# Antibody Fv replacements against a Desulfovibrio DUF2325 protein

The starting design is an antibody Fv whose light chain sits on a helix of the target, a DUF2325 domain-containing protein from Desulfovibrio. CDR-H3 lies along a neighbouring strand, and the other heavy-chain loops reach a loop and a second helix. All structures and binding effects here, however plausible, are computed rather than measured.

Target sequence: MSITLIGGIDRLKQDYIKTAKKRGVELKCILHDTPDFKARIGSPDAVVIFTKQISHEARRKALEHAKSQNIQVHMLHSCSVSSLWKCIQGR

Starting design: VH: EVKLLESGPGLVQPSQTLSLTCTVSGFSVTSYDVSWVRQPPGKGLEWIAAIDIDGEKEYNSALKSRLSINRDTSKSQVFLKMNSLQTEDTAIYFCTRVEIQGGLGYWGPGTMVTVSS VL: DIQMTQSPPSLSASLGDKVTITCQASQDVIILLAWYQQKPGKAPRQLIRYADQLELGTPSRFSGSGSGRDFSFSISNVASEDIASYYCLQYDDGFTFGAGTKLEIK

Predicted starting complex, target first:
Amino acid sequence: MSITLIGGIDRLKQDYIKTAKKRGVELKCILHDTPDFKARIGSPDAVVIFTKQISHEARRKALEHAKSQNIQVHMLHSCSVSSLWKCIQGR
Amino acid sequence: EVKLLESGPGLVQPSQTLSLTCTVSGFSVTSYDVSWVRQPPGKGLEWIAAIDIDGEKEYNSALKSRLSINRDTSKSQVFLKMNSLQTEDTAIYFCTRVEIQGGLGYWGPGTMVTVSS
Amino acid sequence: DIQMTQSPPSLSASLGDKVTITCQASQDVIILLAWYQQKPGKAPRQLIRYADQLELGTPSRFSGSGSGRDFSFSISNVASEDIASYYCLQYDDGFTFGAGTKLEIK
């Protein structure tokens, strides 16, 4: 299972990754908008967006990419490591 | 079996404080955000407030000065308080679950609150 | 805050008609718009998420479209069970409902 995480807090990046590894989830973190943003999202099984920690334009790019690729999107208002896992854990 | 159930006082007088409780089952308030929406009789839906899975709060800006949302995670309850009630606050009050995939997907049946002297 | 302008406030249709309801956002909400059906005395039911994705159990005669600020909702082949009020909801920044559209059957 692969997930692309968009946004979040820089200091928590390793915590996101470590927690994903414990669960056997391949996690790619994209914390900031870049010119190659859509290419970096790729074709994961799901995209998770931390809405409070990313620009509105980056949110648009992520939603447009996910829609064009028929990728499931989860939108989270909390940036905590626990919110990420509760989002994914019901799978 | 996701369920939400509102409870409240029914009839209150102007200037009093409204206290509402939403009791949830079939999910944890630490896994999904919970929101309150009201509907005056014969009128449309108005979003009021939400509390996220970490306990952070959001309010409708027009009502924010009178609102307080809180929760008790051990009892699976979310609370709404609204100060300085007026007759315009007469409405059905719903609690709802915020869906991670977008929108307000589960609703309680609502509780009627009448503000009248 | 984001305002949602919904039109028309009411509609009267014959069985089998196609009807269209619009919502306009005061600012760009991308595709973060849902549509709800509310029958008298009941809680609202979400029919559509992400502007055009039907919820499980939503009949295919319902459809949505749009992005940015301008959104449309249509019911093809209107049936008697479609008598209800319909609302849009933006969920890009906070939550804002449109004022609603009451659908009646002639």

H: and L: mark the binder's heavy and light chains, each numbered sequentially. Unprefixed residues belong to the target. Each variant is built on and compared with the working design, the best so far.

1. CDR-L3 takes Y to F at position L:91, which has no steady contact, and D to E at L:92, which hydrogen-bonds to H56 and forms a salt bridge with R59. The variant is a poorer predicted binder and is dropped. L:E92 keeps the aspartate's interactions and L:D28 gains a hydrogen bond to H56, so the contacts do not explain the loss.

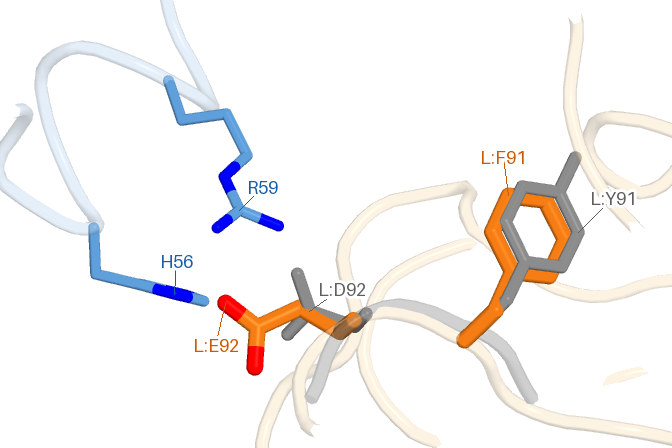
D to E at L:92 and Y to F at L:91 near H56 and R59, with old side chains gray, new ones orange and target residues blue. Each close-up shows one of several predicted models, with close polar atoms joined by dashes; the discussion ignores those that don't recur across predictions.

2. The replacements are V to L at H:98, a CDR-H3 position without steady contact, and I to L at L:31, which grazes K67 from CDR-L1. The variant scores level with the working design and is not kept. L:L31 rests against K67 and L:Y50 against V73, apparently to little effect.

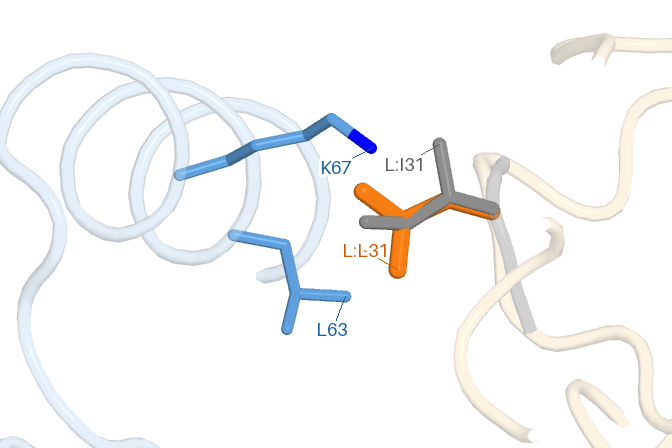
I to L at L:31, with L63 and K67.

3. I to L at L:31 returns, now with I to P at H:100, where isoleucine lies against H74 and L76 and makes a backbone hydrogen bond with M75. The pair is predicted to bind better and becomes the working design. Contacts are essentially unchanged. Since the leucine brought no gain in variant 2, proline is the likelier contributor, perhaps by stiffening CDR-H3 against the strand.

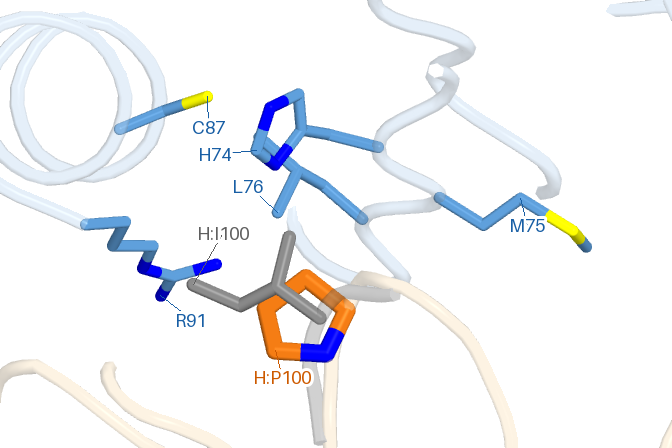
I to P at H:100, with H74, M75, L76, C87 and R91.

4. This variant combines I to L at H:53, against S83 in CDR-H2; Y to N at L:50, which brushes K67 and V73 from CDR-L2; and D to P at L:92, the partner of H56 and R59. It scores far below the working design and is discarded. No reliable pose emerges. Proline removes both a carboxylate and a backbone NH, which may matter, but the cause is not isolated.

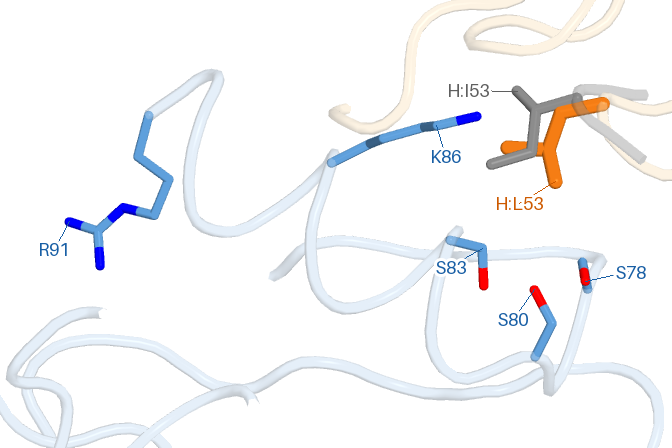
I to L at H:53, with S78, S80, S83, K86 and R91.

5. L to I at L:32 alters the residue lying on L63 and M75, and D to T at L:52 alters the salt-bridge partner of K67. The combination is computed to be highly unfavorable and is dropped. The model cannot place it with confidence. Branching nearer the backbone may spoil the hydrophobic fit, and threonine cannot pair with lysine's charge.

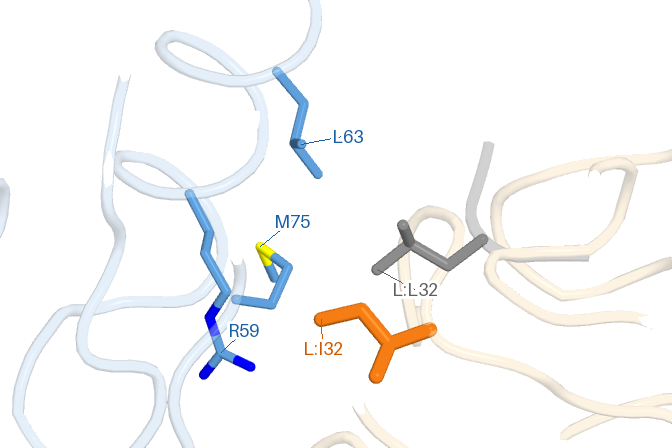
L to I at L:32, with R59, L63 and M75.

6. Here the replacements are Q to L at H:101, against H74; I to S at L:30, nestled among H56, R59, R60 and L63; and L to I at L:31, lightly touching K67. The result is a much poorer predicted binder and is set aside. Its pose is uncertain. Serine probably leaves the helix face uncovered, although the other replacements may contribute.

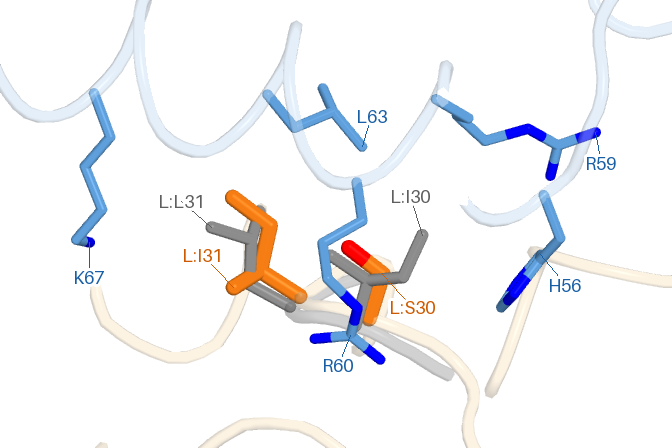
I to S at L:30 and L to I at L:31, laid onto the earlier design's pose, with H56, R59, R60, L63 and K67.

7. Q to D at H:101, which contacts H74, accompanies Q to R at L:53, a CDR-L2 position with no steady partner. The variant scores above the working design and replaces it. H:D101 only skims V73 and M75, while L:R53 hydrogen-bonds to the backbone of K67. H:P100 leaves L76, but H:S31, H:Y32 and H:D54 gain contact with G90, R91 and S83, respectively. A slight resettling of the heavy chain may underlie the gain.

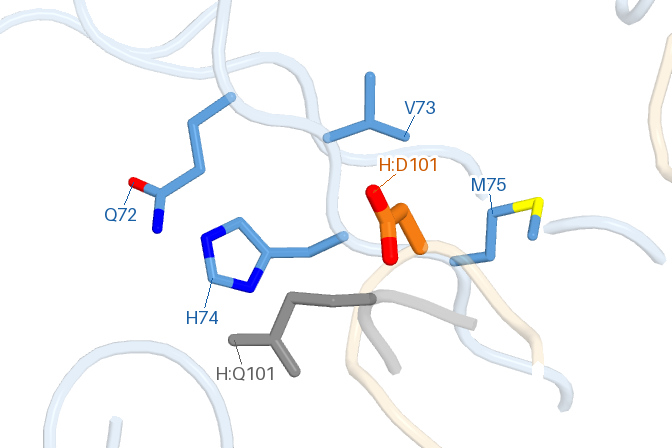
Q to D at H:101, with Q72, V73, H74 and M75.

8. I to Q at L:30, on the helix face from H56 to L63, is paired with D to Y at L:52, opposite K67. The variant is predicted to bind far worse and is not kept. It finds no dependable pose, plausibly because it gives up both a compact hydrophobic contact and a salt bridge.

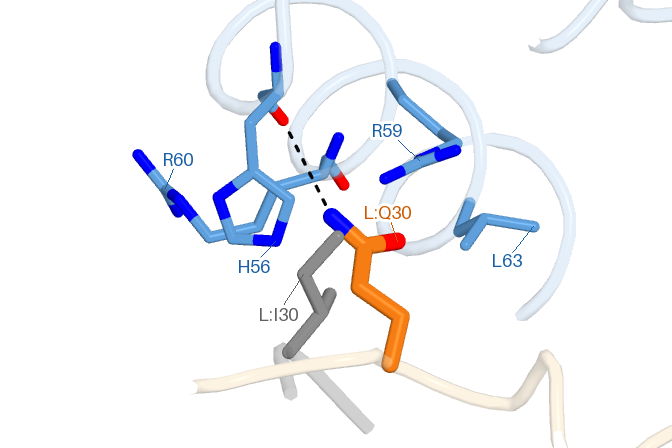
I to Q at L:30, with H56, R59, R60 and L63.

9. P to W at H:100, now against H74 and R91, comes with D to Y at L:92, beside H56 and R59. Predicted binding is about the same, and the working design stays. Tryptophan preserves the backbone bond to M75. Tyrosine keeps the hydrogen bonds and leans on R59, perhaps compensating for the lost salt bridge. H:D52 gains H77 and S78, while CDR-H1 lets go of G90 and R91.

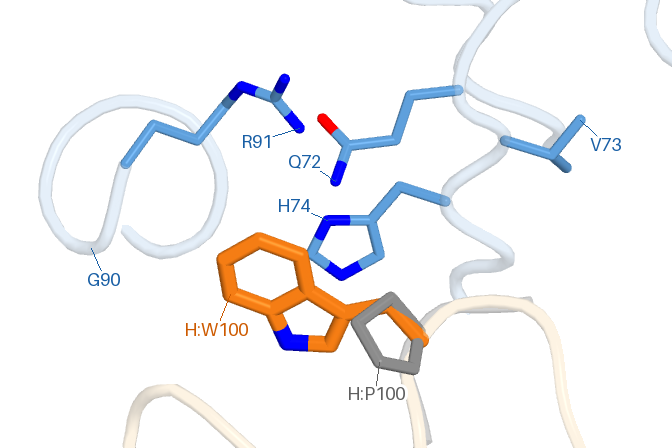
P to W at H:100, with Q72, V73, H74, G90 and R91.

10. The replacements are D to F at H:101, which skims V73 and M75, and D to N at L:92, the partner of H56 and R59. They are computed to be strongly unfavorable and are dropped. H:F101 reaches H74. L:N92 still hydrogen-bonds to R59 but loses the salt bridge and H56, and H:D54 loses its salt bridge with K86. Unlike tyrosine, asparagine may offer too little surface to offset the missing charge, though its effect is not isolated.

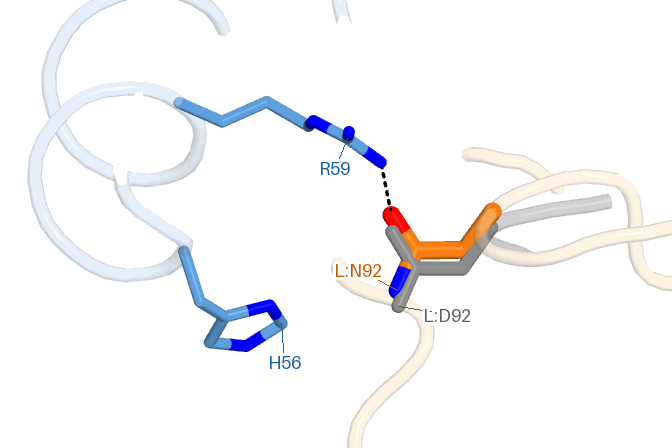
D to N at L:92, with H56 and R59.

11. G to N at H:102, marginally touching M75 from CDR-H3, joins I to L at L:30, among H56, R59, R60 and L63. The variant scores far below the working design and is discarded. L:L30 misses L63, which L:L31 picks up, and H:N102 adds no contact. Isoleucine's exact shape may matter, or the loop may need glycine's flexibility.

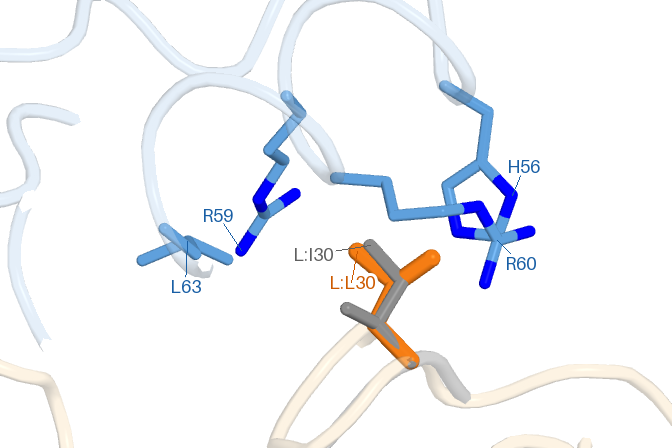
I to L at L:30, with H56, R59, R60 and L63.

12. The heavy chain takes S to A at H:31, beside G90 and R91; I to L at H:53, against S83 and K86; and E to W at H:58, salt-bridged to K52. This is a better predicted binder and becomes the working design. H:A31 keeps serine's contacts, H:L53 extends to L76 and C87, and H:W58 trades the salt bridge for contact with H77. H:D52 engages H77 and S78, while hydrogen bonds from H:D54 to S78 and L:R53 to K67 disappear. Broader packing probably helps, though no single replacement can be credited.

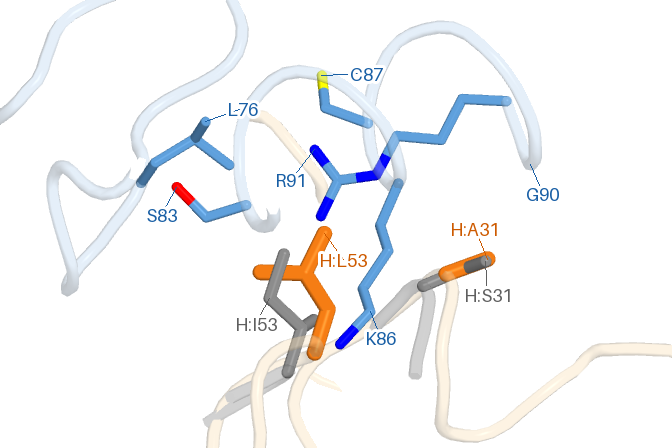
I to L at H:53 and S to A at H:31, with L76, S83, K86, C87, G90 and R91.

13. This variant has L to I at H:53, among L76, S83, K86 and C87; P to L at H:100, along H74 and M75; and I to F at L:30, on the helix face. It is predicted to bind much worse and is dropped. No trustworthy pose results. Earlier designs dock with H:I53, so suspicion falls on the other replacements.

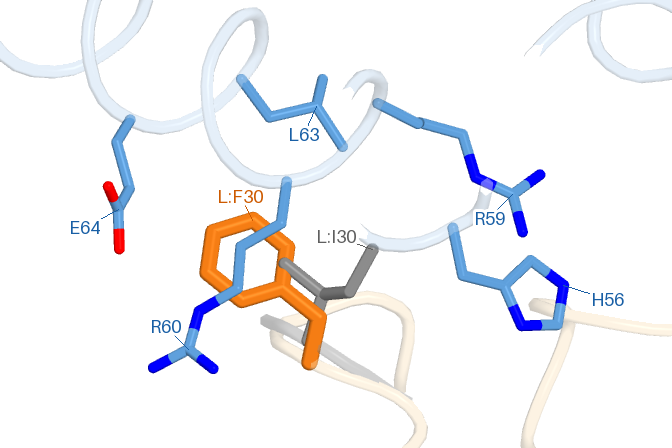
I to F at L:30, with H56, R59, R60, L63 and E64.

14. P to L at H:100, along H74 and M75, is combined with R to L at L:53, which now just brushes K67 and N70. The pair is computed to be highly unfavorable and is not kept. H:L100 retains proline's contacts and L:L53 rests on K67, but CDR-H1 loses G90 and R91. Variant 9 loses these without penalty, so the contacts explain the drop only partly at best.

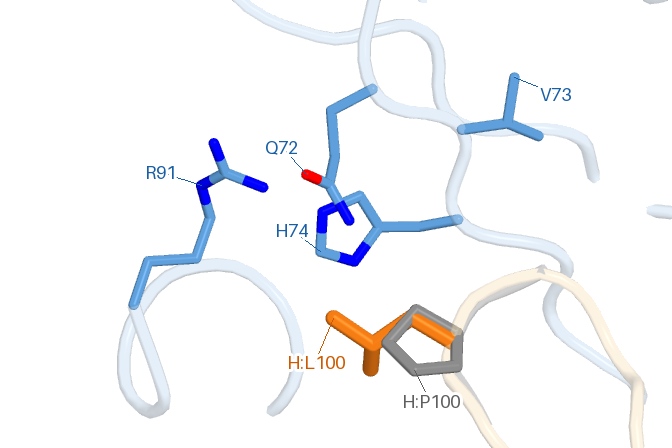
P to L at H:100, with Q72, V73, H74 and R91.

15. W to E at H:58, against H77, accompanies I to F at L:30, among H56, R59, R60 and L63. The variant is a far poorer predicted binder and is set aside. Its placement is again uncertain. Because earlier designs dock with H:E58, the likelier cause is an aromatic ring crowding the helix.

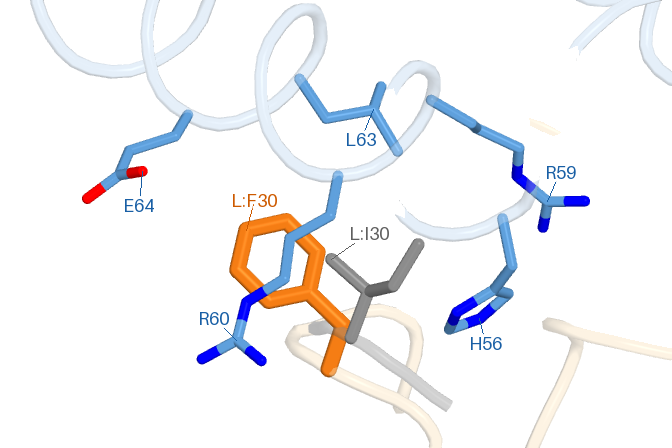
I to F at L:30, with H56, R59, R60, L63 and E64.

16. The light chain takes I to N at L:30, on the helix face; L to S at L:32, on L63 and M75; and Y to T at L:50, now against K67. The variant scores far below the working design and is dropped. L:N30 retains only R60 and L63, L:S32 and L:T50 scarcely reach the target, and L:Y91 loses M75. Small polar side chains probably cover this patch too thinly.

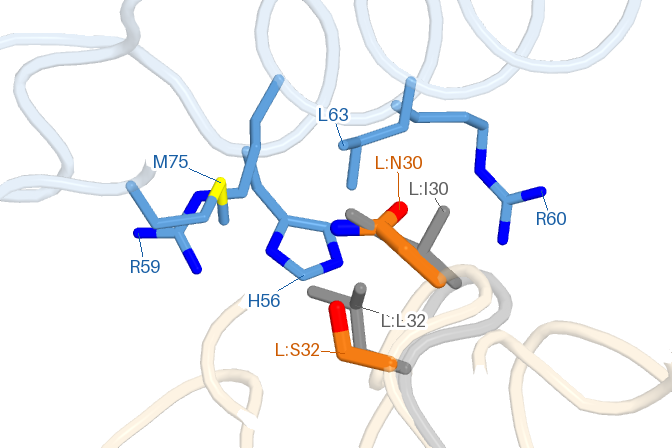
I to N at L:30 and L to S at L:32, with H56, R59, R60, L63 and M75.

The best design is variant 12, which carries H:A31, H:L53, H:W58, H:P100, H:D101, L:L31 and L:R53. It is predicted to bind far better than the start, with a confidently modelled interface.

Final design: VH: EVKLLESGPGLVQPSQTLSLTCTVSGFSVTAYDVSWVRQPPGKGLEWIAAIDLDGEKWYNSALKSRLSINRDTSKSQVFLKMNSLQTEDTAIYFCTRVEPDGGLGYWGPGTMVTVSS VL: DIQMTQSPPSLSASLGDKVTITCQASQDVILLLAWYQQKPGKAPRQLIRYADRLELGTPSRFSGSGSGRDFSFSISNVASEDIASYYCLQYDDGFTFGAGTKLEIK

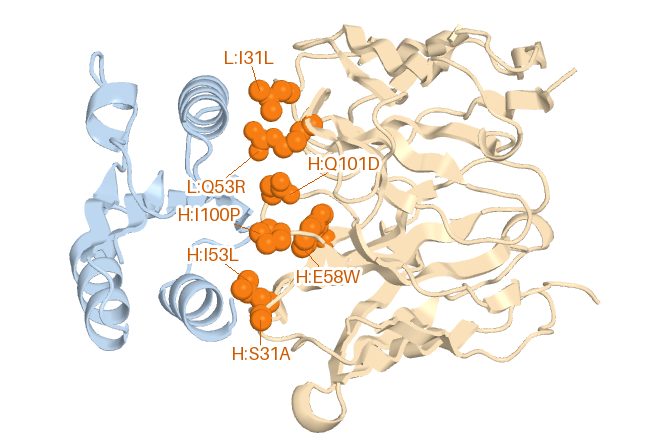
The final complex, with the target pale blue, the binder pale orange and side chains that differ from the start as orange spheres.

Against this target, the predictions favor hydrophobic cover on the helix around L63 and on M75, supplied by L:I30, L:L32 and L:Y91, with L:Y50 and L:L31 against K67. Acidic side chains at L:28, L:92, L:52 and H:54 meet R60, R59, K67 and K86, respectively, although tyrosine appears tolerable at L:92. The strand takes a backbone hydrogen bond at M75 from H:100, where proline is favored and tryptophan appears tolerable. The best design also places leucine at H:53 between L76 and the second helix, tryptophan at H:58 against H77, and aspartate at H:52 beside S78.

The predictions argue most consistently against replacing L:I30, whether with polar residues, phenylalanine or even leucine. They also disfavor variants that alter L:L32, L:Y50 or L:D52, put leucine at H:100, or put hydrophobic residues at H:101. All of these come with other replacements, so their individual effects remain inferences.